Nanobody mutations against a HEPN AbiU2-like domain-containing protein

A phenylalanine on a helix near the target's C-terminus forms the centre of this binding site. The target is a HEPN AbiU2-like domain-containing protein from Gammaproteobacteria, and the binder is a 115-residue nanobody. All structures and mutation outcomes here are computed, not measured.

Target sequence: MNDEFRTVTDISSSLNEFKKLISSNIFNQPDNPFFKSALIHLLILSRDLTQKSYIKGKTIDFTDDMVVTDKIKNVTFLIKHARDAVCHIDSQNHVLCKENNIMFSFNVIFGKGTLAQIGDLTMTSDYDDDICIFFGDQKIYLVRHIIRAVKEAELYLKEYYKNTEYSFFLSNC

Starting nanobody: EVQLVESGGGLVQTGDSLRLSCAASGSTISLLSAAWFRQAPGKQRELVARVDRDGDASYADFAKVRFTISRDTAKQTVYLQMSSLRPEDTAVYYCAVATEDGGYWGQGTQVTVSS

In silico complex, binder last:
Amino acid sequence: MNDEFRTVTDISSSLNEFKKLISSNIFNQPDNPFFKSALIHLLILSRDLTQKSYIKGKTIDFTDDMVVTDKIKNVTFLIKHARDAVCHIDSQNHVLCKENNIMFSFNVIFGKGTLAQIGDLTMTSDYDDDICIFFGDQKIYLVRHIIRAVKEAELYLKEYYKNTEYSFFLSNC
Amino acid sequence: EVQLVESGGGLVQTGDSLRLSCAASGSTISLLSAAWFRQAPGKQRELVARVDRDGDASYADFAKVRFTISRDTAKQTVYLQMSSLRPEDTAVYYCAVATEDGGYWGQGTQVTVSS
Repeated sequence: MNDEFRTVTDISSSLNEFKKLISSNIFNQPDNPFFKSALIHLLILSRDLTQKSYIKGKTIDFTDDMVVTDKIKNVTFLIKHARDAVCHIDSQNHVLCKENNIMFSFNVIFGKGTLAQIGDLTMTSDYDDDICIFFGDQKIYLVRHIIRAVKEAELYLKEYYKNTEYSFFLSNC
Repeated sequence: EVQLVESGGGLVQTGDSLRLSCAASGSTISLLSAAWFRQAPGKQRELVARVDRDGDASYADFAKVRFTISRDTAKQTVYLQMSSLRPEDTAVYYCAVATEDGGYWGQGTQVTVSS
């Protein structure tokens, strides 16, 4: 009983924090010194929310705009792997900043373009209206993956609690 | 840390009125919405009334005519004015608030309506 209220409180806190980060304009500022920290926090929050949706009975499982593998079967796994990988990504920011291009911070492309080619591996962003984050041989989009997955988790979690006393605590997120 | 204290409950007769108060104390960054719930013995806790961040109120069907929720932002206090009380209104009444940092419950105040 107290565990369920704690779960709802954690969901509410994660949703509020996620929405504050998205509305903060940090992700339009590639040279912001907090860009990497905000992205790490965003991945932590999105992983928390998609995991809670999974635990409550719905895996956020779309595969649009991603490469499906044995380990990355859907966007929930993509977010998990991106969150896990982000600490290793932060060592590459210094190299990209020397390119004198606003599209180079933390292995990130703002809009459509190609970041680098290493052998047969090409780091390409396919969309002008998104931000693409690269980690290893994988990529994740801010809008198409992270924001969409969190919105789908939010809708499910609010529906899950809608006929309970806990729905009041989720209504202001 | 927000602490909620309800008051104004008690034993009354059918047809009487009561005003419940819920005072929020401690650090309150932003009080987004507030609500009153009630729980009768052996029943689930149910929403009575809520007031949102814009000041718009809404009510359960049983409360629409007889109860009024309001708040005083200067005092950080939420009220439930109950009139034409009936024995079926007998319950523990709980204040709840939502903030940007999460939600809080009060300890509850007993309302008992005798015939």

Numbering is sequential along each chain, not by an antibody scheme. That phenylalanine, target F168, starts out surrounded by binder S33, A35, F37, R50, A96 and A98. Every mutation is in the binder, and each mutant is built on the best design so far.

1. The R50H/Y104K change is predicted to hurt binding. In CDR2, R50 lies against target F168 and hydrogen-bonds to S171, while Y104 in CDR3 only grazes target F169. Histidine may be too short to replace arginine, but the mutant has no reliable pose to check.

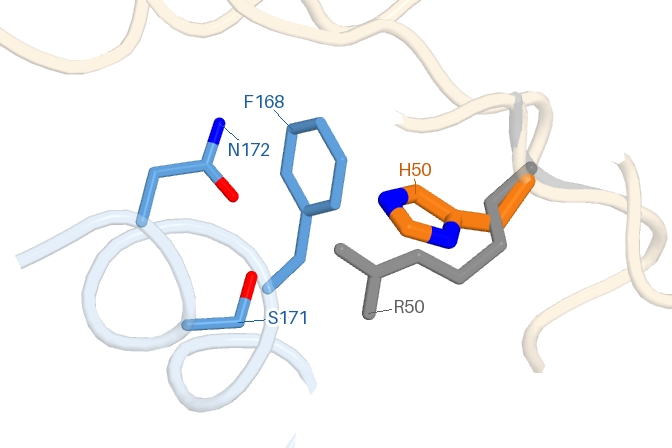
R50H on the earlier pose near target F168, S171 and N172, with the old side chain gray, the new orange and the target's residues blue. Here and below, any dashes link polar atoms that lie close in one sampled model; only those that persist from model to model count as bonds in the text.

2. With S33A, the target is expected to be held more tightly. This CDR1 residue gives up a hydrogen bond to target N172 and keeps its contact with F168. A methyl group probably suits the aromatic ring better than a hydroxyl does. S33A is carried forward.

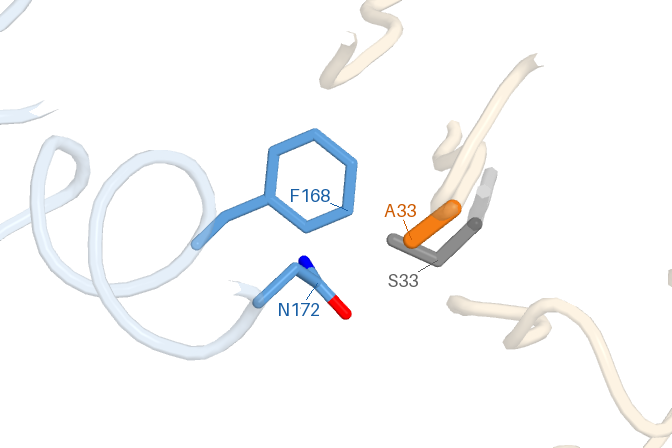
S33A beside target F168 and N172.

3. Modelling estimates that A33L/G103K greatly diminishes binding. A33 rests on target F168, and G103 in CDR3 skims target F5, T9 and F169. Either larger side chain could crowd the interface, though the mutant cannot be placed with confidence.

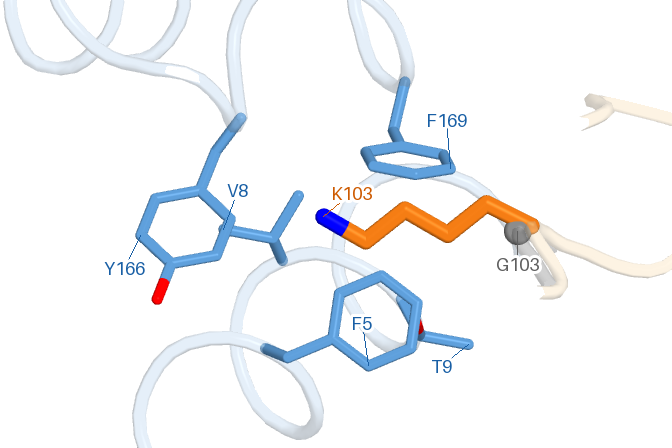
G103K on the earlier pose, near target F5, T9 and F169.

4. Relative to the best design so far, A35K/A98Y makes the nanobody a much poorer predicted binder. A35 in CDR1 and A98 in CDR3 both touch target F168. The new contacts are uncertain, but a buried charge or a bulky ring could deny that phenylalanine its space.

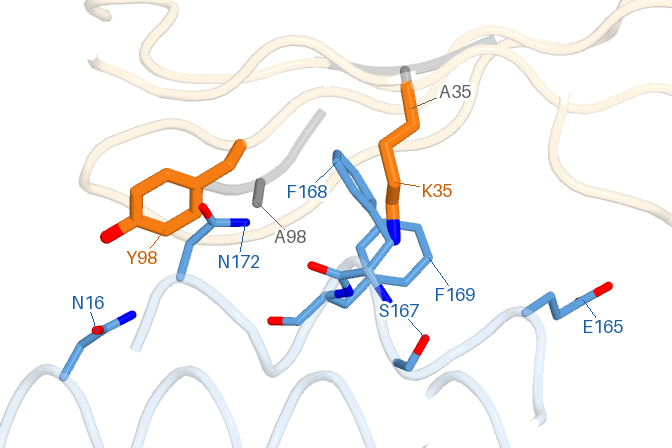
A35K/A98Y on the earlier pose, near target E165, F168, F169 and N172.

5. In the prediction, A96I appears to compromise binding severely. A96 in CDR3 sits against target F168 and F169, and with isoleucine no dependable pose emerges. Both side chains are nonpolar, so this single mutation points to a lack of room.

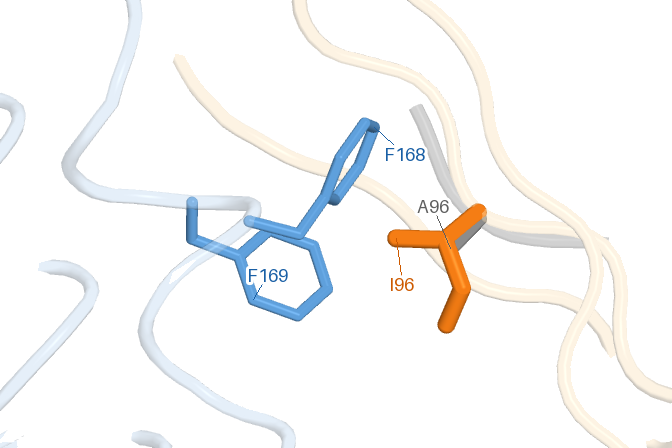
A96I on the earlier pose, beside target F168 and F169.

6. The V97A/D101G change helps predicted binding. Before and after, binder residue 97 only brushes target F168 and F169, and residue 101 only brushes target T9 and S13, so contacts do not explain the gain. Losing a charge or gaining flexibility may help CDR3 settle. Both mutations are kept.

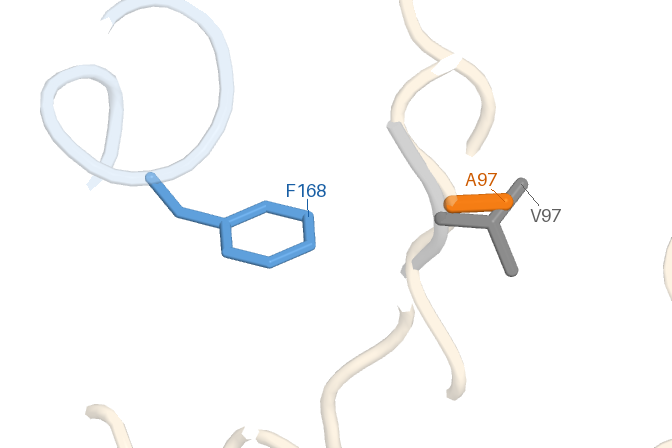
V97A near target F168.

7. Should A98L/Y104L be adopted, the target is expected to be held more weakly. Binder residue 98 trades target F168 for N172, while residue 104 stays peripheral. Binder F37 also loses F168, and the hydrogen bonds from R50 to target N172 and from the E100 backbone to target N16 disappear. New bonds from binder D52 to N172 and R53 to N16 do not compensate. Leucine at 98 plausibly pushes the nanobody out of its seat around F168.

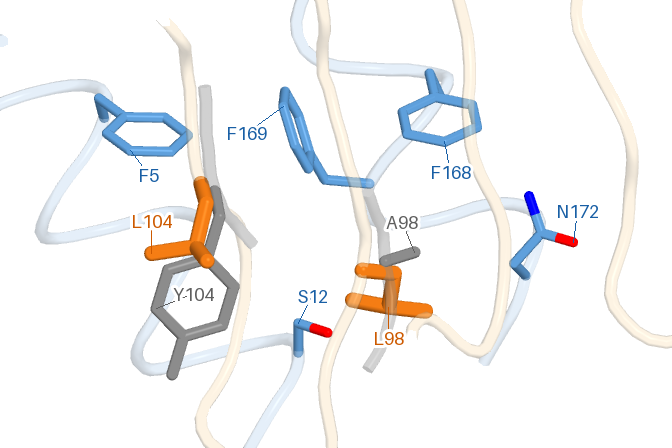
A98L/Y104L with target F5, S12, F168, F169 and N172.

8. Modelling estimates that E100D leaves binding about the same. E100 in CDR3 forms a salt bridge with target K20 and a backbone hydrogen bond to N16. The shorter aspartate loses that hydrogen bond but lies against K20 and keeps the salt bridge, suggesting that charge matters more than length. E100 stays.

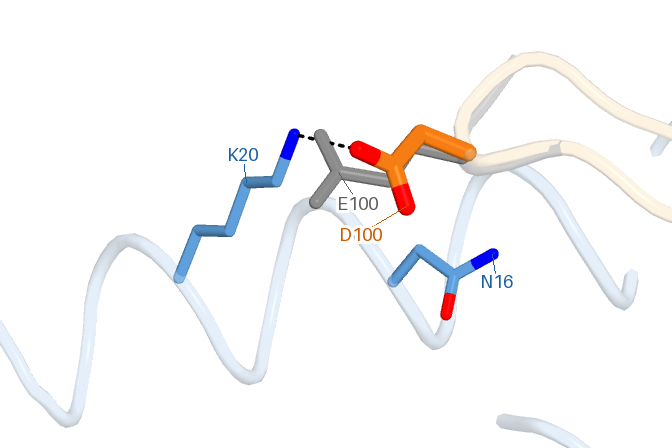
E100D with target N16 and K20.

9. Relative to the best design so far, Y104E gives a roughly equivalent predicted binder. Tyrosine and glutamate alike make only glancing contact with target F5 and F169, which may be why such different chemistry is tolerated. This mutant is not kept.

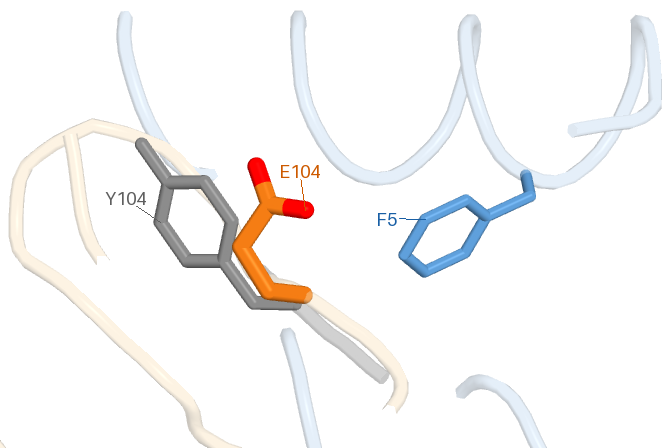
Y104E near target F5.

10. In the prediction, D56S/Y104E appears to boost binding. Residue 56 in CDR2 has no lasting target contact in either form, and residue 104 remains at the margin. However, target N172 exchanges its hydrogen bond with binder R50 for bonds with D52 and R53. Since Y104E alone is neutral, D56S seems responsible, alone or with E104, perhaps by adjusting CDR2. Both mutations are carried forward.

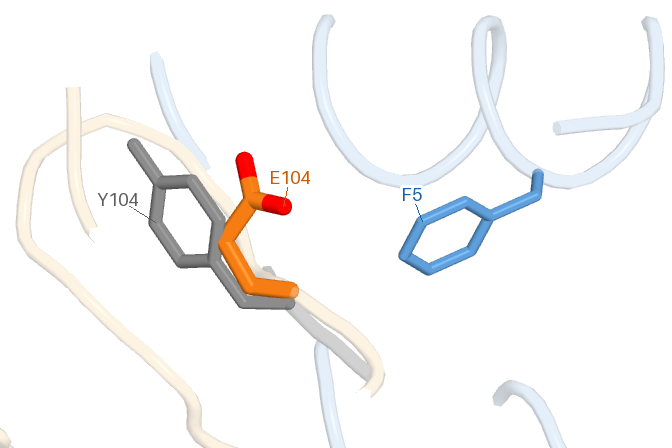
Y104E in the D56S/Y104E mutant, near target F5.

11. The A97V/E104Y change is predicted to be about neutral for binding. Both reversions leave their slight target contacts as they were, and the backbone of binder G103 gains a hydrogen bond to target T9. This hints that D101G and D56S matter more than the mutations that came with them. A97 and E104 stay.

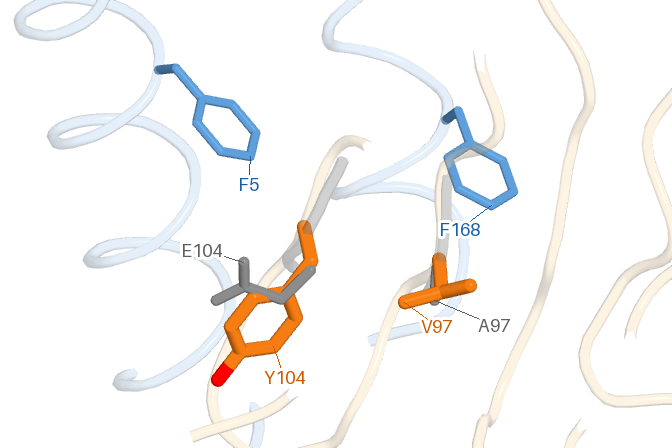
A97V/E104Y with target F5 and F168.

12. With A33S/G101T, the target is expected to be held more weakly. Serine regains its hydrogen bond to target N172, and binder L32 comes to rest on that residue, but binder D52 and the R53 backbone lose their bonds to it. The salt bridge from binder R45 to target E165 also goes. T101, like glycine, hardly reaches target T9 and S13. Serine may compete with CDR2 for N172, although threonine could share the blame.

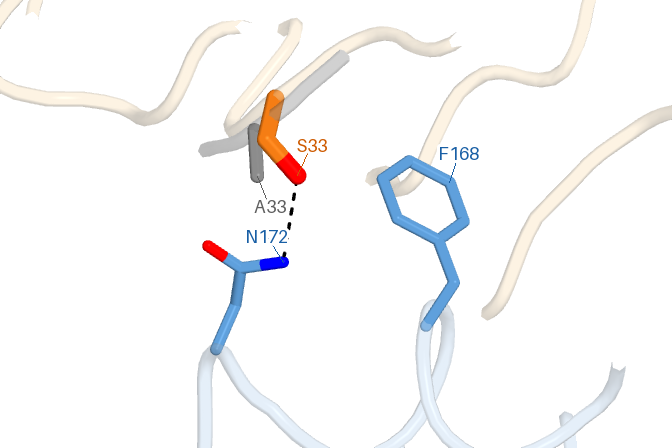
A33S beside target F168 and N172.

13. Modelling estimates that A34F/R50L sharply diminishes binding. A34 in CDR1 scarcely meets target F168, whereas R50 lies along it and bonds to target S171. Leucine cannot make that side-chain bond, and phenylalanine may disturb the nanobody's own packing. The pose is too uncertain to distinguish these explanations.

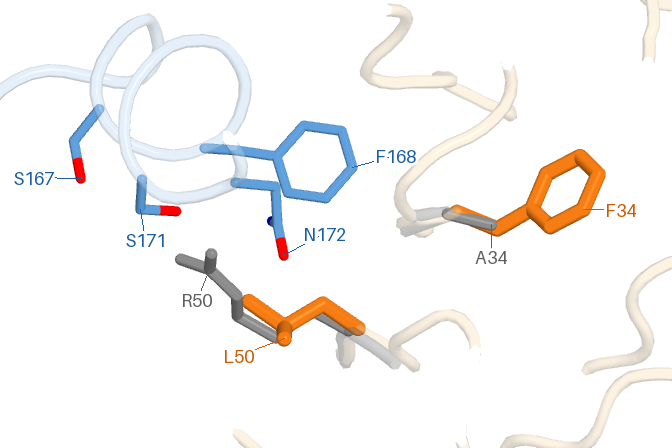
A34F/R50L on the earlier pose, near target F168, S171 and N172.

14. Relative to the best design so far, L32G/E100S makes a far poorer predicted binder. L32 in CDR1 only grazes target N16 and N172, while E100 pairs with target K20 and bonds to N16. Unlike aspartate, serine removes the charge, and glycine may loosen CDR1. Either could explain why no trustworthy pose remains.

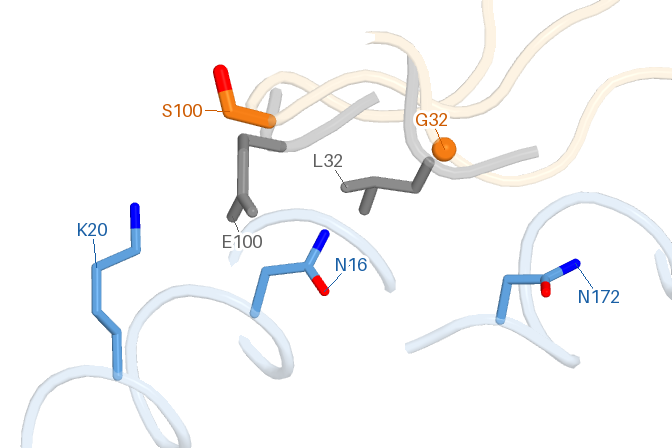
L32G/E100S on the earlier pose, near target N16, K20 and N172.

15. In the prediction, R50Y/A98M appears to compromise binding badly. Both original residues flank target F168, with R50 also bonding to S171, and the mutant's placement is unresolved. The loss fits a preference for arginine at 50 and a small residue at 98, though neither is changed alone.

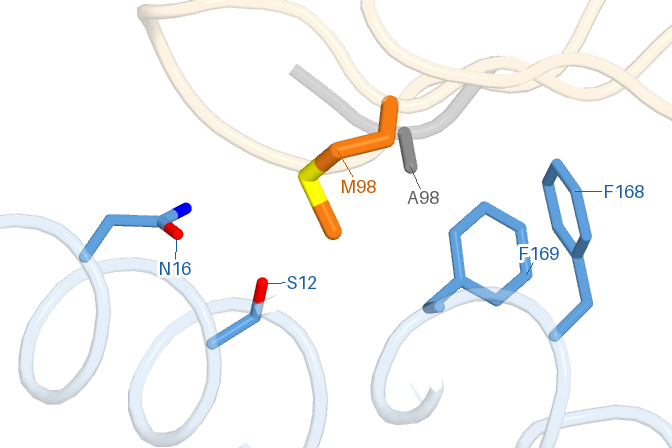
A98M on the earlier pose, near target S12, N16, F168 and F169.

16. The A35L/A96L change is predicted to hurt binding greatly. Both alanines touch target F168, and A96 also meets F169. No convincing complex results, probably because the leucines fill the hollow that these rings occupy.

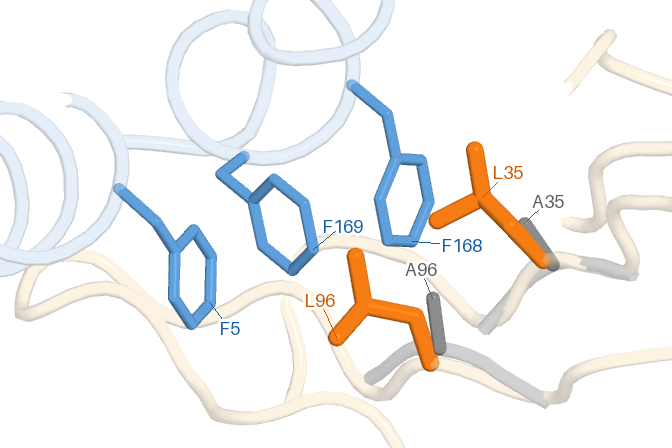
A35L/A96L on the earlier pose, near target F5, F168 and F169.

17. Should A35L/E104Y be adopted, the target is expected to be held far more weakly. A35 contacts target F168, E104 is peripheral, and the mutant's contacts cannot be assigned. Tyrosine at 104 is tolerated in earlier designs, so the bulk of leucine at 35 is the likely cause.

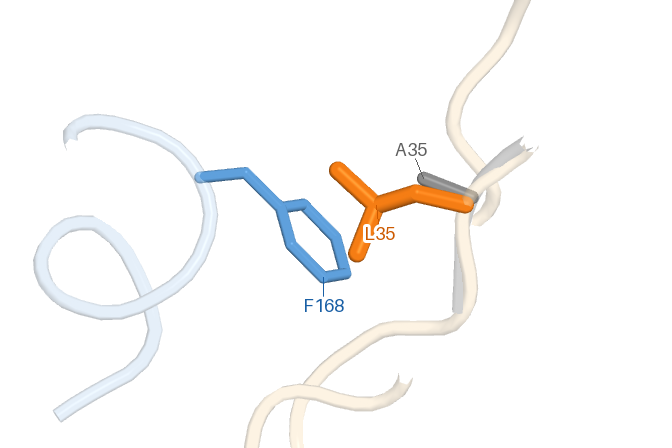
A35L on the earlier pose, beside target F168.

18. Modelling estimates that D52L/A96S greatly diminishes binding. Leucine cannot keep the side-chain hydrogen bond from D52 to target N172, and serine brings a polar hydroxyl to the spot where A96 meets target F168 and F169. With no secure pose, either or both could be responsible.

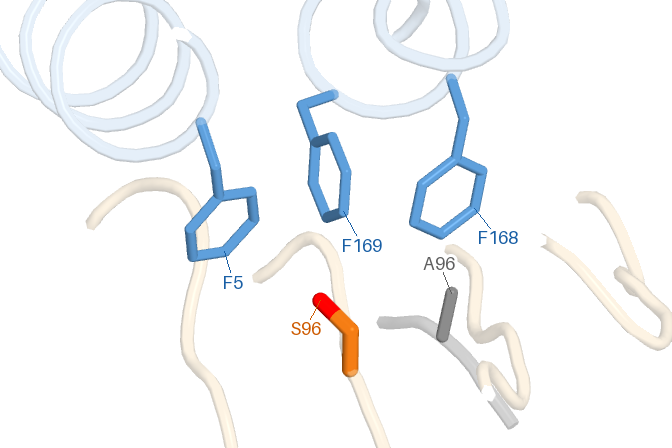
A96S with target F5, F168 and F169.

The best design overall is mutant 10, which carries S33A/D56S/V97A/D101G/Y104E. It is predicted to bind far better than the start, with moderate confidence in the modelled interface.

Final nanobody: EVQLVESGGGLVQTGDSLRLSCAASGSTISLLAAAWFRQAPGKQRELVARVDRDGSASYADFAKVRFTISRDTAKQTVYLQMSSLRPEDTAVYYCAAATEGGGEWGQGTQVTVSS

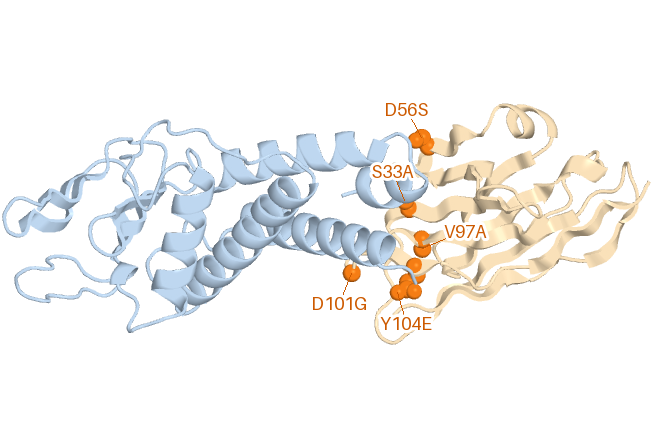
The final complex, with the target pale blue, the binder pale orange and side chains that differ from the start as orange spheres.

The predictions favor a binder that leaves a nonpolar hollow for target F168 and F169. Alanines at binder positions 33, 35, 96 and 98 line it, with the framework aromatics F37 and W105 alongside. Around the hollow, they favor matched polar partners: binder R50 for target S171, D52 and R53 for target N172, R45 for target E165, and an acidic residue at 100 for target K20. The backbone of binder T99 and E100 holds target N16. Serine at 56 and glycine at 101 seem to help indirectly, while positions 97 and 104 tolerate some variation.

The main thing to avoid is bulk in the hollow, even hydrophobic bulk, most clearly at 96 and 35. A hydroxyl at 33 is also disfavored despite its hydrogen bond. Replacing R50 or D52, or removing the charge at 100, accompanies weaker predicted binding, although that evidence comes only from double mutants.